# Mutating a minibinder against a putative gamma-glutamylcyclotransferase from Deinococcus

Target sequence: MTPQPTHVFVYGTLMPGERNAHLTAAGVPQAQPATLRGFTLYHLHPEAYPALRPGPAEAQVRGVLLTYGPEAWAAALPQLDELEGVDEQPPLYTREVATLQLDSGEEVAAWVYIYARPDRLAQPGAVPVAGGDWRAAPHRERPAAGER

Starting binder sequence: QRFGKSPEEERRIREDLRERLLRWLRFRLPELSQEEAEEIFDRLYPIAAALFSTPDEAFRAMKKYALEHYGGPKY

A model of the two together, with the target as the first chain:
Amino acid sequence: MTPQPTHVFVYGTLMPGERNAHLTAAGVPQAQPATLRGFTLYHLHPEAYPALRPGPAEAQVRGVLLTYGPEAWAAALPQLDELEGVDEQPPLYTREVATLQLDSGEEVAAWVYIYARPDRLAQPGAVPVAGGDWRAAPHRERPAAGER
Amino acid sequence: QRFGKSPEEERRIREDLRERLLRWLRFRLPELSQEEAEEIFDRLYPIAAALFSTPDEAFRAMKKYALEHYGGPKY
């Protein structure tokens, strides 16, 4: 059996510094900038989360590789699947292995959550994210400070 | 009502489901406040616990109901 990675690529609200970063912090994963090629990133309104889909070979998505120890990953994996709606019918996202490129040039295999409802992208509110980097997307933050 | 074999076990299961649902609601429906998410759990849990045999079934049902009733406009 081939071991599965204990790395996950995050490219939206789960990234360090983004609204939901606390949900990936347990186990204190190492965080490294990373690029995923061959995918296009969308911002979904009013859902306020991203959709990642296969795209042209030259398309790139910028994000963060989170590297966990094996025990921390075993704890994180079911929680991430739950948040990402892997068990919904139809699934909201599916989890797949993809190759990322680190800024060093090193390639790393990691888990990636891929949006599993492509018909949604034909509806209003699916906006391509310029440059494939969620952190440049307008309106990506919800009302925060002072929210109840 | 009724997932735990003792009152203590039932309280642990309920609190686990509460933490899971609140976390999920705030992630998936980011417009909800903490208080609104808590009200949703308090409303749904007794019903789901009465209708479903396992905590996982109850959790899935609560998510489905919440999406249908608090998830905003459908496309």
């Amino acid at each position: 059996m081939t071991p599965q990675p204990t790395h996950v690529f995050v490219y939206g609200t789960l990234m360090p510094g983004e609204r939901n970063a606390h949900l990936t912090a347990a186990g204190v994963p190492q965080a490294q900038p990373a690029t995923l090629r061959g995918f296009t990133l969308y911002h979904l309104h009013p859902e306020a989360y991203p959709a990642l889909r296969p795209g042209p070979a030259e398309a790139q998505v910028r994000g963060v590789l989170l590297t966990y120890g094996p025990e921390a990953w075993a704890a994180a994996l079911p929680q991430l699947d739950e948040l990402e709606g892997v068990d919904e019918q139809p699934p909201l996202y599916t989890r797949e292995v993809a190759t990322l490129q680190l800024d060093s040039g090193e390639e790393v295999a990691a888990w990636v959550y891929i949006y599993a409802r492509p018909d949604r992208l034909a509806q209003p509110g699916a906006v391509p994210v310029a440059g494939g980097d969620w952190r440049a997307a307008p309106h990506r933050e919800r009302p925060a400070a002072g929210e109840r | 009502q009724r997932f735990g074999k003792s009152p203590e076990e039932e309280r642990r299961i309920r609190e686990d489901l509460r933490e899971r649902l609140l976390r999920w609601l705030r992630f998936r429906l980011p417009e909800l406040s903490q208080e609104e998410a808590e009200e949703i759990f308090d409303r749904l849990y007794p019903i789901a616990a009465a209708l479903f045999s396992t905590p996982d079934e109850a959790f899935r049902a609560m998510k489905k109901y919440a999406l249908e009733h608090y998830g905003g406009p459908k496309y």

All structures and binding outcomes described here were predicted by computation, and none was measured in an assay.

## Round 1: F59→M

The mutation F59→M, in the binder's third helix, outperformed the starting design in silico. The phenylalanine had rested against E82, on a helix of the target, whereas the methionine only grazed it. A flexible side chain may be easier to accommodate there than a rigid ring, but the lighter contact does not itself explain the gain. This variant became the reference, the best design so far and the basis for further mutation.

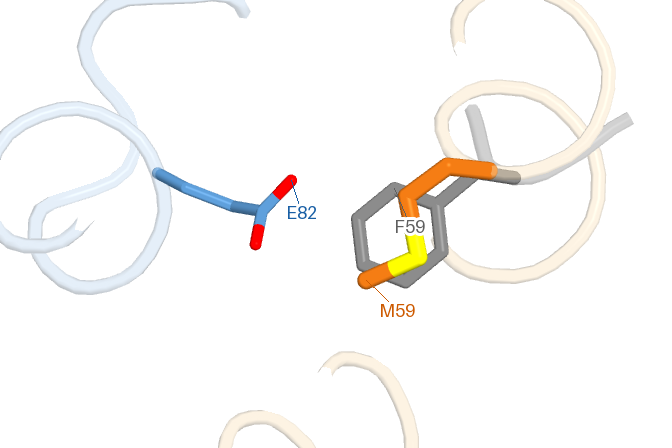
F59→M beside target E82, with the old side chain in gray, the new one in orange and target residues in blue. In every panel, a dashed line is a polar contact in that particular model; the text counts only contacts that most of the models share.

## Round 2: F27→W

With F27→W in its first helix, the binder underperformed the reference in silico. F27 had nestled among the target's L14, N20, L23 and L83, a largely hydrophobic patch well suited to a phenyl ring. The tryptophan lay against target Q89 instead, and the binder adopted a different pose. The larger indole probably did not fit the original site. F27 was retained.

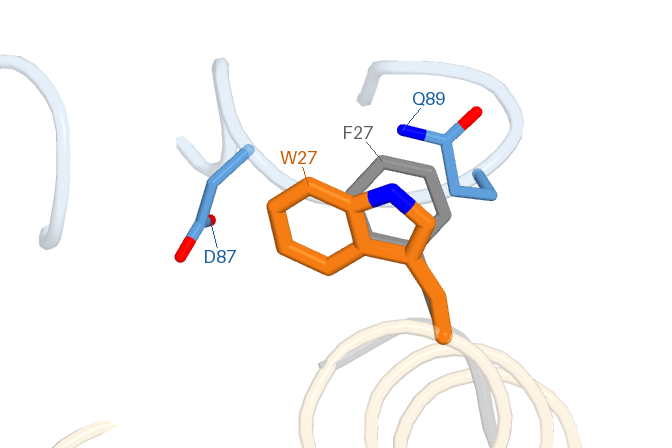
F27→W with target D87 and Q89, the old binder superimposed on the new pose.

## Round 3: R20→H

R20→H, also in the first helix, underperformed by a wide margin in silico. The binder's arginine had lain along target E82 and formed a salt bridge with it. With histidine, the complex could not be modelled with confidence. Histidine is shorter and mostly uncharged at neutral pH, so it plausibly lacked both the reach and the charge for this pairing. The reference was unchanged.

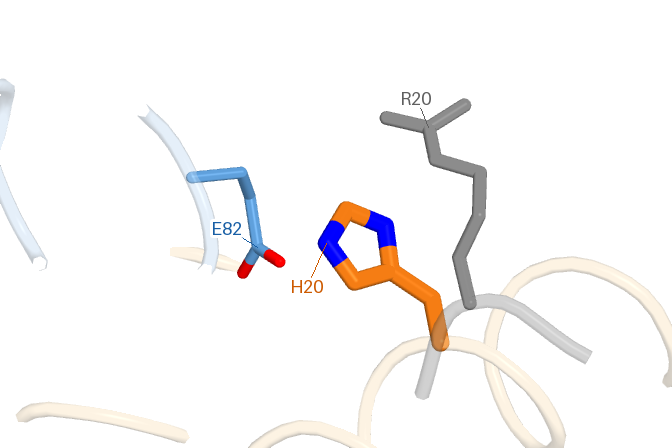
R20→H and the target's E82.

## Round 4: M59→E and Y75→F

Combining M59→E in the third helix with Y75→F at the binder's C-terminus gave a variant that greatly underperformed in silico. In the reference, M59 had brushed target E82 and Y75 had leaned on target R120. No reliable pose emerged for the variant. A glutamate at 59 could have been repelled by E82, while phenylalanine lacks the hydroxyl that lets tyrosine form hydrogen bonds. Their effects could not be separated, and both mutations were dropped.

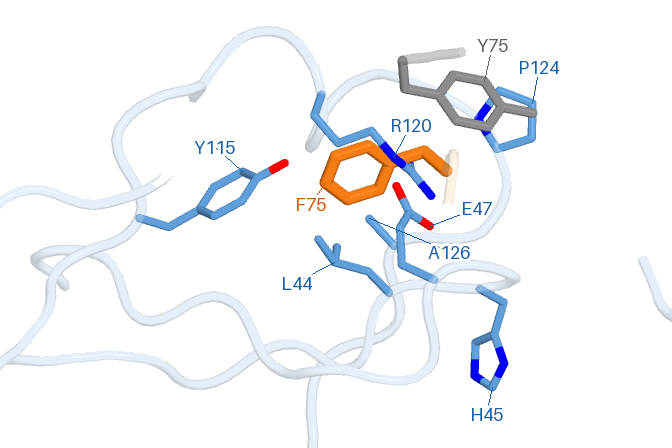
Y75→F among target residues including H45, E47 and R120, with the variant superimposed on the earlier design's pose.

## Round 5: K63→N

The third-helix mutation K63→N underperformed severely in silico. The lysine had formed a salt bridge with D87, in an acidic loop of the target, and without it the binder's placement became uncertain. Asparagine can form hydrogen bonds, but it is short and neutral. The result suggested that this loop called for a long, positively charged partner, and K63 stayed.

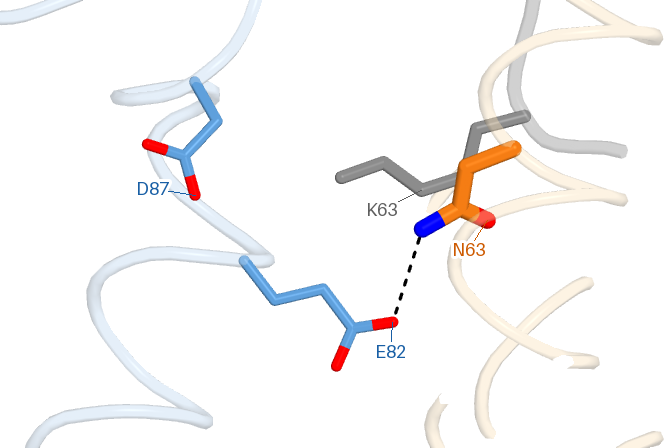
K63→N near target E82 and D87.

## Round 6: R20→E and P30→D

A variant carrying R20→E in the first helix and P30→D in the following loop also underperformed greatly in silico. Binder R20 had been paired with target E82, and P30 had sat against the target's R142 and P143. The variant had no trustworthy pose. Reversing the charge at 20 would be expected to turn attraction into repulsion, and removing the proline may have loosened the loop. Round 3 made the charge reversal a likely cause, although P30→D was never tested alone. Neither mutation was kept.

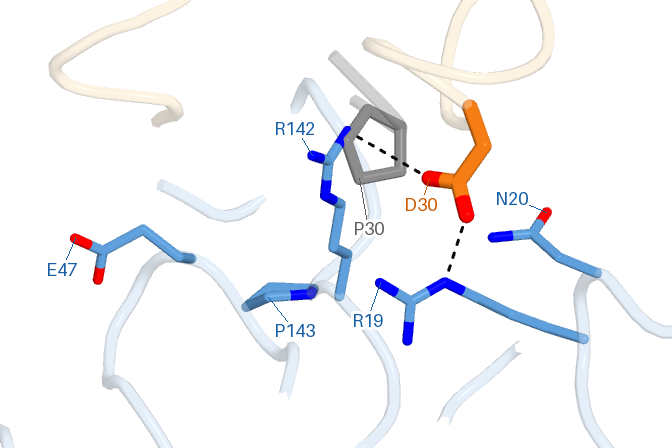
P30→D with nearby target residues, including R19, R142 and P143.

## Round 7: R28→Y

In silico, R28→Y in the first helix underperformed the reference by far. The arginine had formed a salt bridge with target E88 and touched L92, though it also lay near the like-charged R117 of the target. Tyrosine removed that possible repulsion, yet left no dependable model of the complex. The attraction to E88 apparently mattered more, and a rigid, neutral ring could not replace it. R28 remained.

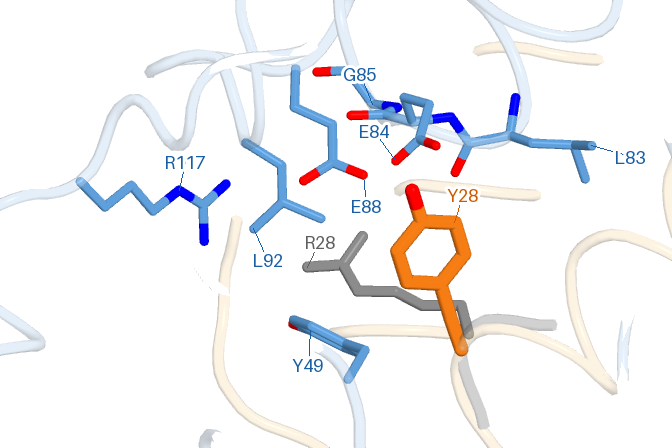
R28→Y near target Y49, E88, L92 and R117, with the variant superimposed on the earlier design's pose.

## Round 8: W24→V and G72→P

Together, W24→V in the first helix and G72→P in the C-terminal loop outperformed the reference by a wide margin in silico. The bulky tryptophan had only skimmed target E82, L83 and E88, while the smaller valine settled against E82 and L83. The glycine had made no persistent contact, while the proline met target P46 and E47. Elsewhere, binder F27 gained contact with target E84, binder R28 formed a hydrogen bond to the backbone of target L83, and binder P30 reached target R19.

Valine may have let the helix seat more closely, and proline may have stiffened the tail while offering a nonpolar surface. Neither mutation could be credited alone. Both were carried forward in the new reference.

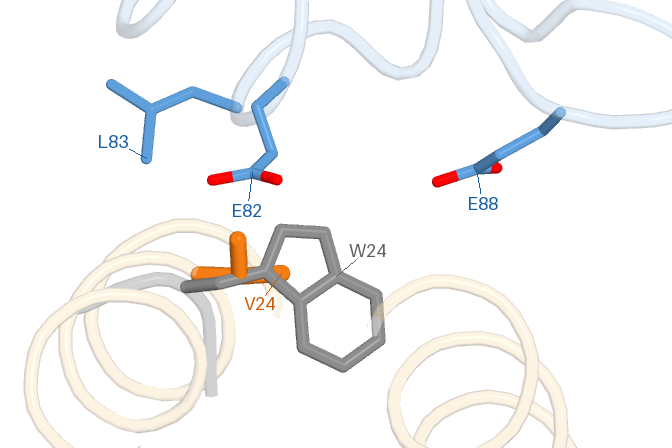
W24→V beside target E82, L83 and E88.

## Round 9: R26→L and M59→E

R26→L in the first helix, paired with M59→E in the third, underperformed the new reference in silico. R26 had just reached target N20, and the leucine found no lasting partner. M59 now rested against target E82, so the glutamate put one negative charge beside another. Binder K63 lost its hydrogen bond to the E82 backbone and its salt bridge with target E88, and binder V24 lost contact with target L83.

Repulsion at 59 would fit both this result and round 4, although each included a second mutation. The pair was discarded.

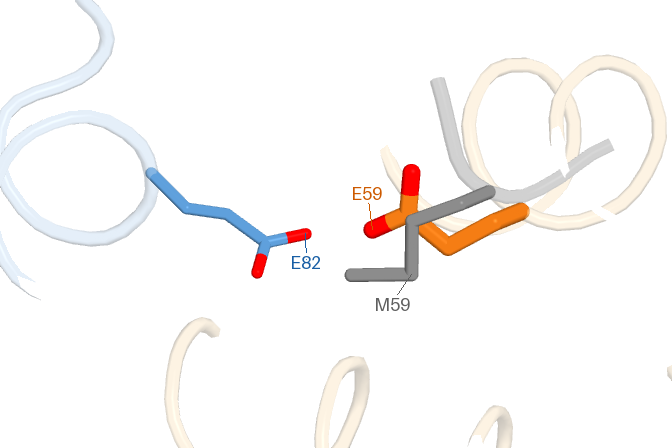
M59→E next to the target's E82.

## Round 10: K74→E

K74→E, in the binder's C-terminal loop, performed about level with the reference in silico. Neither the lysine nor the glutamate made sustained contact with the target, which probably explains why even a charge reversal mattered so little. The reference kept K74.

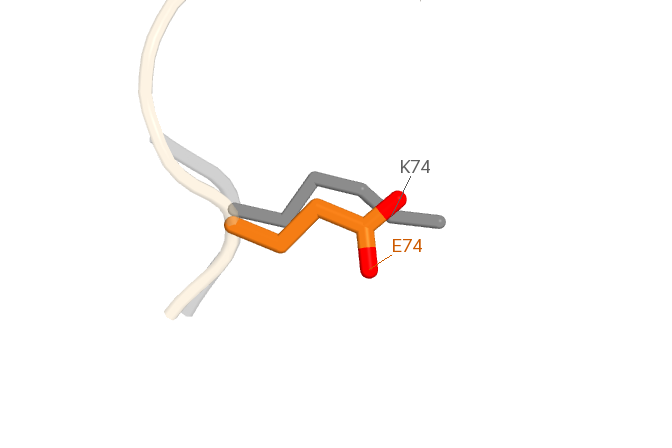
K74→E, with no target residue close enough to be drawn.

## Round 11: R28→Q

The first-helix mutation R28→Q underperformed heavily in silico. Glutamine preserved the arginine's hydrogen bond to the backbone of target L83 and its contact with L92, but the salt bridge with target E88 became an ordinary hydrogen bond. The pose shifted: binder P30 gained contact with target E47, while binder F27 lost the target's N20 and L23, and binder V24 lost L83.

Taken with the tyrosine of round 7, this suggested that hydrogen bonding alone was insufficient, and that arginine's charge and reach helped to position the whole helix. R28 was retained.

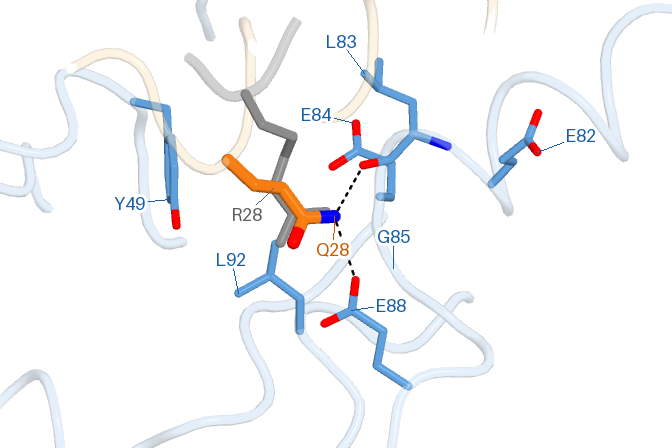
R28→Q among target residues including L83, E88 and L92.

## Round 12: R20→Q

With R20→Q in the first helix, the design again underperformed by a large margin in silico. Glutamine still lay against target E82, but offered a hydrogen bond in place of the salt bridge. Binder R23 and V24 both lost contact with target L83, and binder R28 lost its hydrogen bond to that residue's backbone. The ion pair therefore seemed to support contacts farther along the helix. The mutation was not kept.

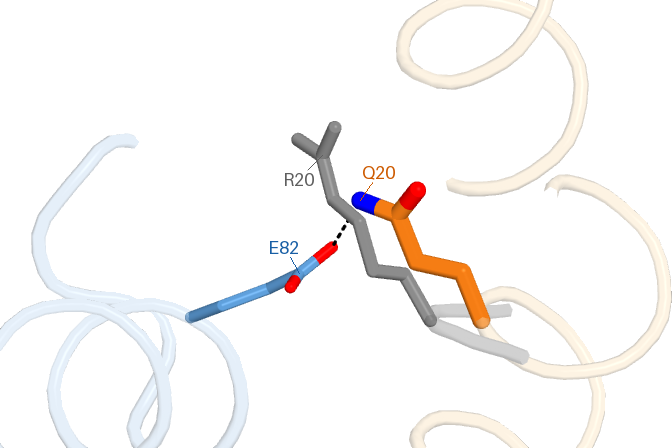
R20→Q alongside target E82.

## Round 13: R20→Y

Placing tyrosine at the same position, R20→Y, produced a design that underperformed greatly in silico. The arginine's salt bridge with target E82 was no longer possible, and the binder could not be placed reliably. Histidine, glutamate, glutamine and tyrosine differ in shape, but all lack a dependable positive charge, which was the simplest explanation for their shared outcome. R20 stayed.

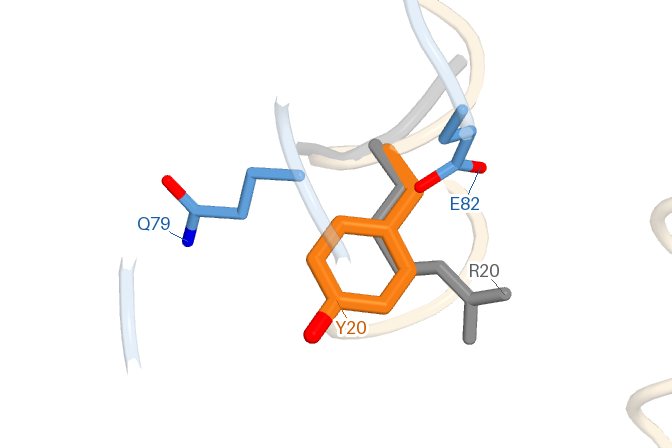
R20→Y near target Q79 and E82.

## Round 14: F27→D and L67→Y

F27→D in the first helix and L67→Y in the third jointly underperformed by far in silico. The aspartate formed a salt bridge and a backbone hydrogen bond with target R19, hydrogen-bonded to N20, and still touched N20 and L83. However, it lacked the phenylalanine's contacts with target L14, L23 and E84. Where L67 had grazed target E88, the tyrosine hydrogen-bonded to target Y49. Binder R60 and K63 gained contacts with target D87 and E82, respectively, while binder R23 lost target L83 and binder P30 lost target R19.

The new polar bonds probably could not repay the cost of putting a charge among leucines and giving up hydrophobic packing. Any contribution from L67→Y remained unresolved, and both mutations were dropped.

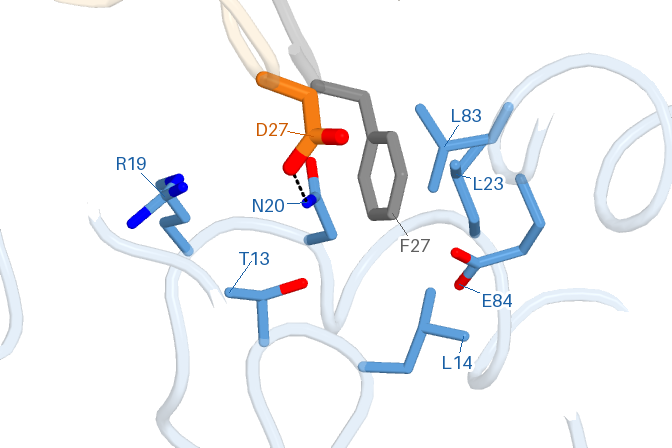
F27→D among target residues including L14, R19, N20, L23 and L83.

## Round 15: R26→K and P72→V

The combination of R26→K in the first helix and P72→V in the C-terminal loop roughly matched the reference in silico. Lysine kept the arginine's positive charge and its glancing contact with target N20. Valine still met target P46, though no longer E47. Both replacements seemed to be tolerated, unless opposing effects had cancelled. The reference stood.

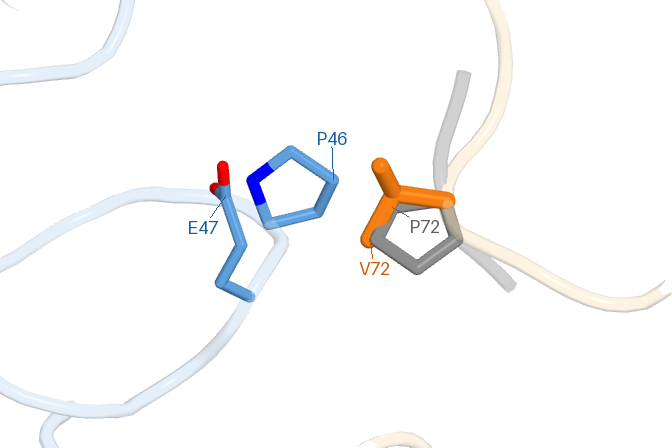
P72→V beside target P46 and E47.

## Round 16: R26→D

R26→D, in the first helix, outperformed the reference in silico. The arginine had made only marginal contact with target N20, whereas the aspartate formed a salt bridge with R142 in the target's C-terminal loop. Binder P30 also gained a backbone hydrogen bond to R142, although it lost target R19, and binder V24 lost target L83.

The negative charge probably recruited R142, something arginine, lysine and leucine could not do in the same way. This variant became the reference.

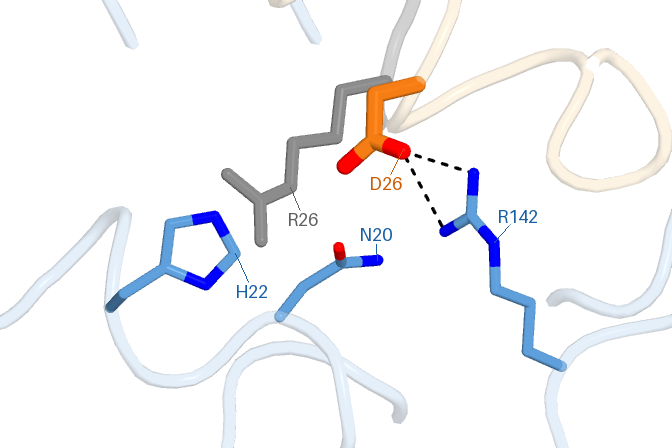
R26→D with target N20, H22 and R142.

## The resulting design

The best design overall carried W24→V, R26→D, F59→M and G72→P. It outperformed the starting binder by a wide margin in silico, and its interface was predicted with confidence.

Final binder sequence: QRFGKSPEEERRIREDLRERLLRVLDFRLPELSQEEAEEIFDRLYPIAAALFSTPDEAMRAMKKYALEHYGPPKY

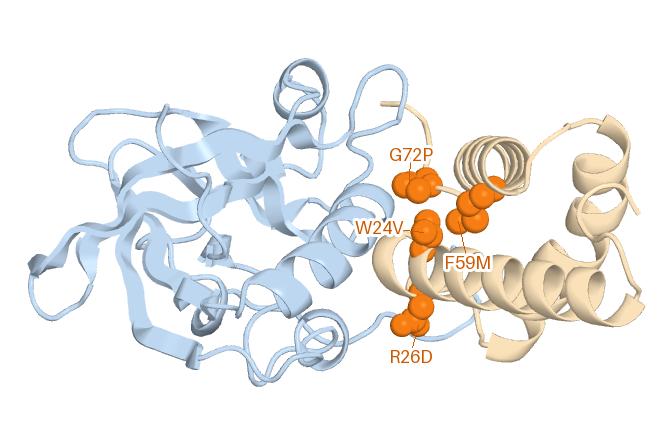
The final complex, with the target in pale blue, the binder in pale orange and the side chains that differ from the start as orange spheres.

## What the predictions favored against this target

The predictions favored long, positively charged binder side chains facing the target's acidic stretch: R20 for E82, R28 for E88, and K63 for D87 and E88. Every neutral replacement tried at these positions was very costly, even when it preserved hydrogen bonds. They also favored phenylalanine at binder position 27, against target L14, L23 and L83. A larger ring changed the pose, and an aspartate fared badly in a double mutant.

Around this core, the models preferred aspartate at binder position 26 to pair with target R142, and methionine at 59 beside target E82. Valine at 24 and proline at 72 were favored as a pair, with valine at 72 also apparently tolerated, while charge at 74 made little difference. The changes to avoid, as predicted, were removing the positive anchors, altering the fit of F27 and, less certainly, placing an acidic side chain next to target E82.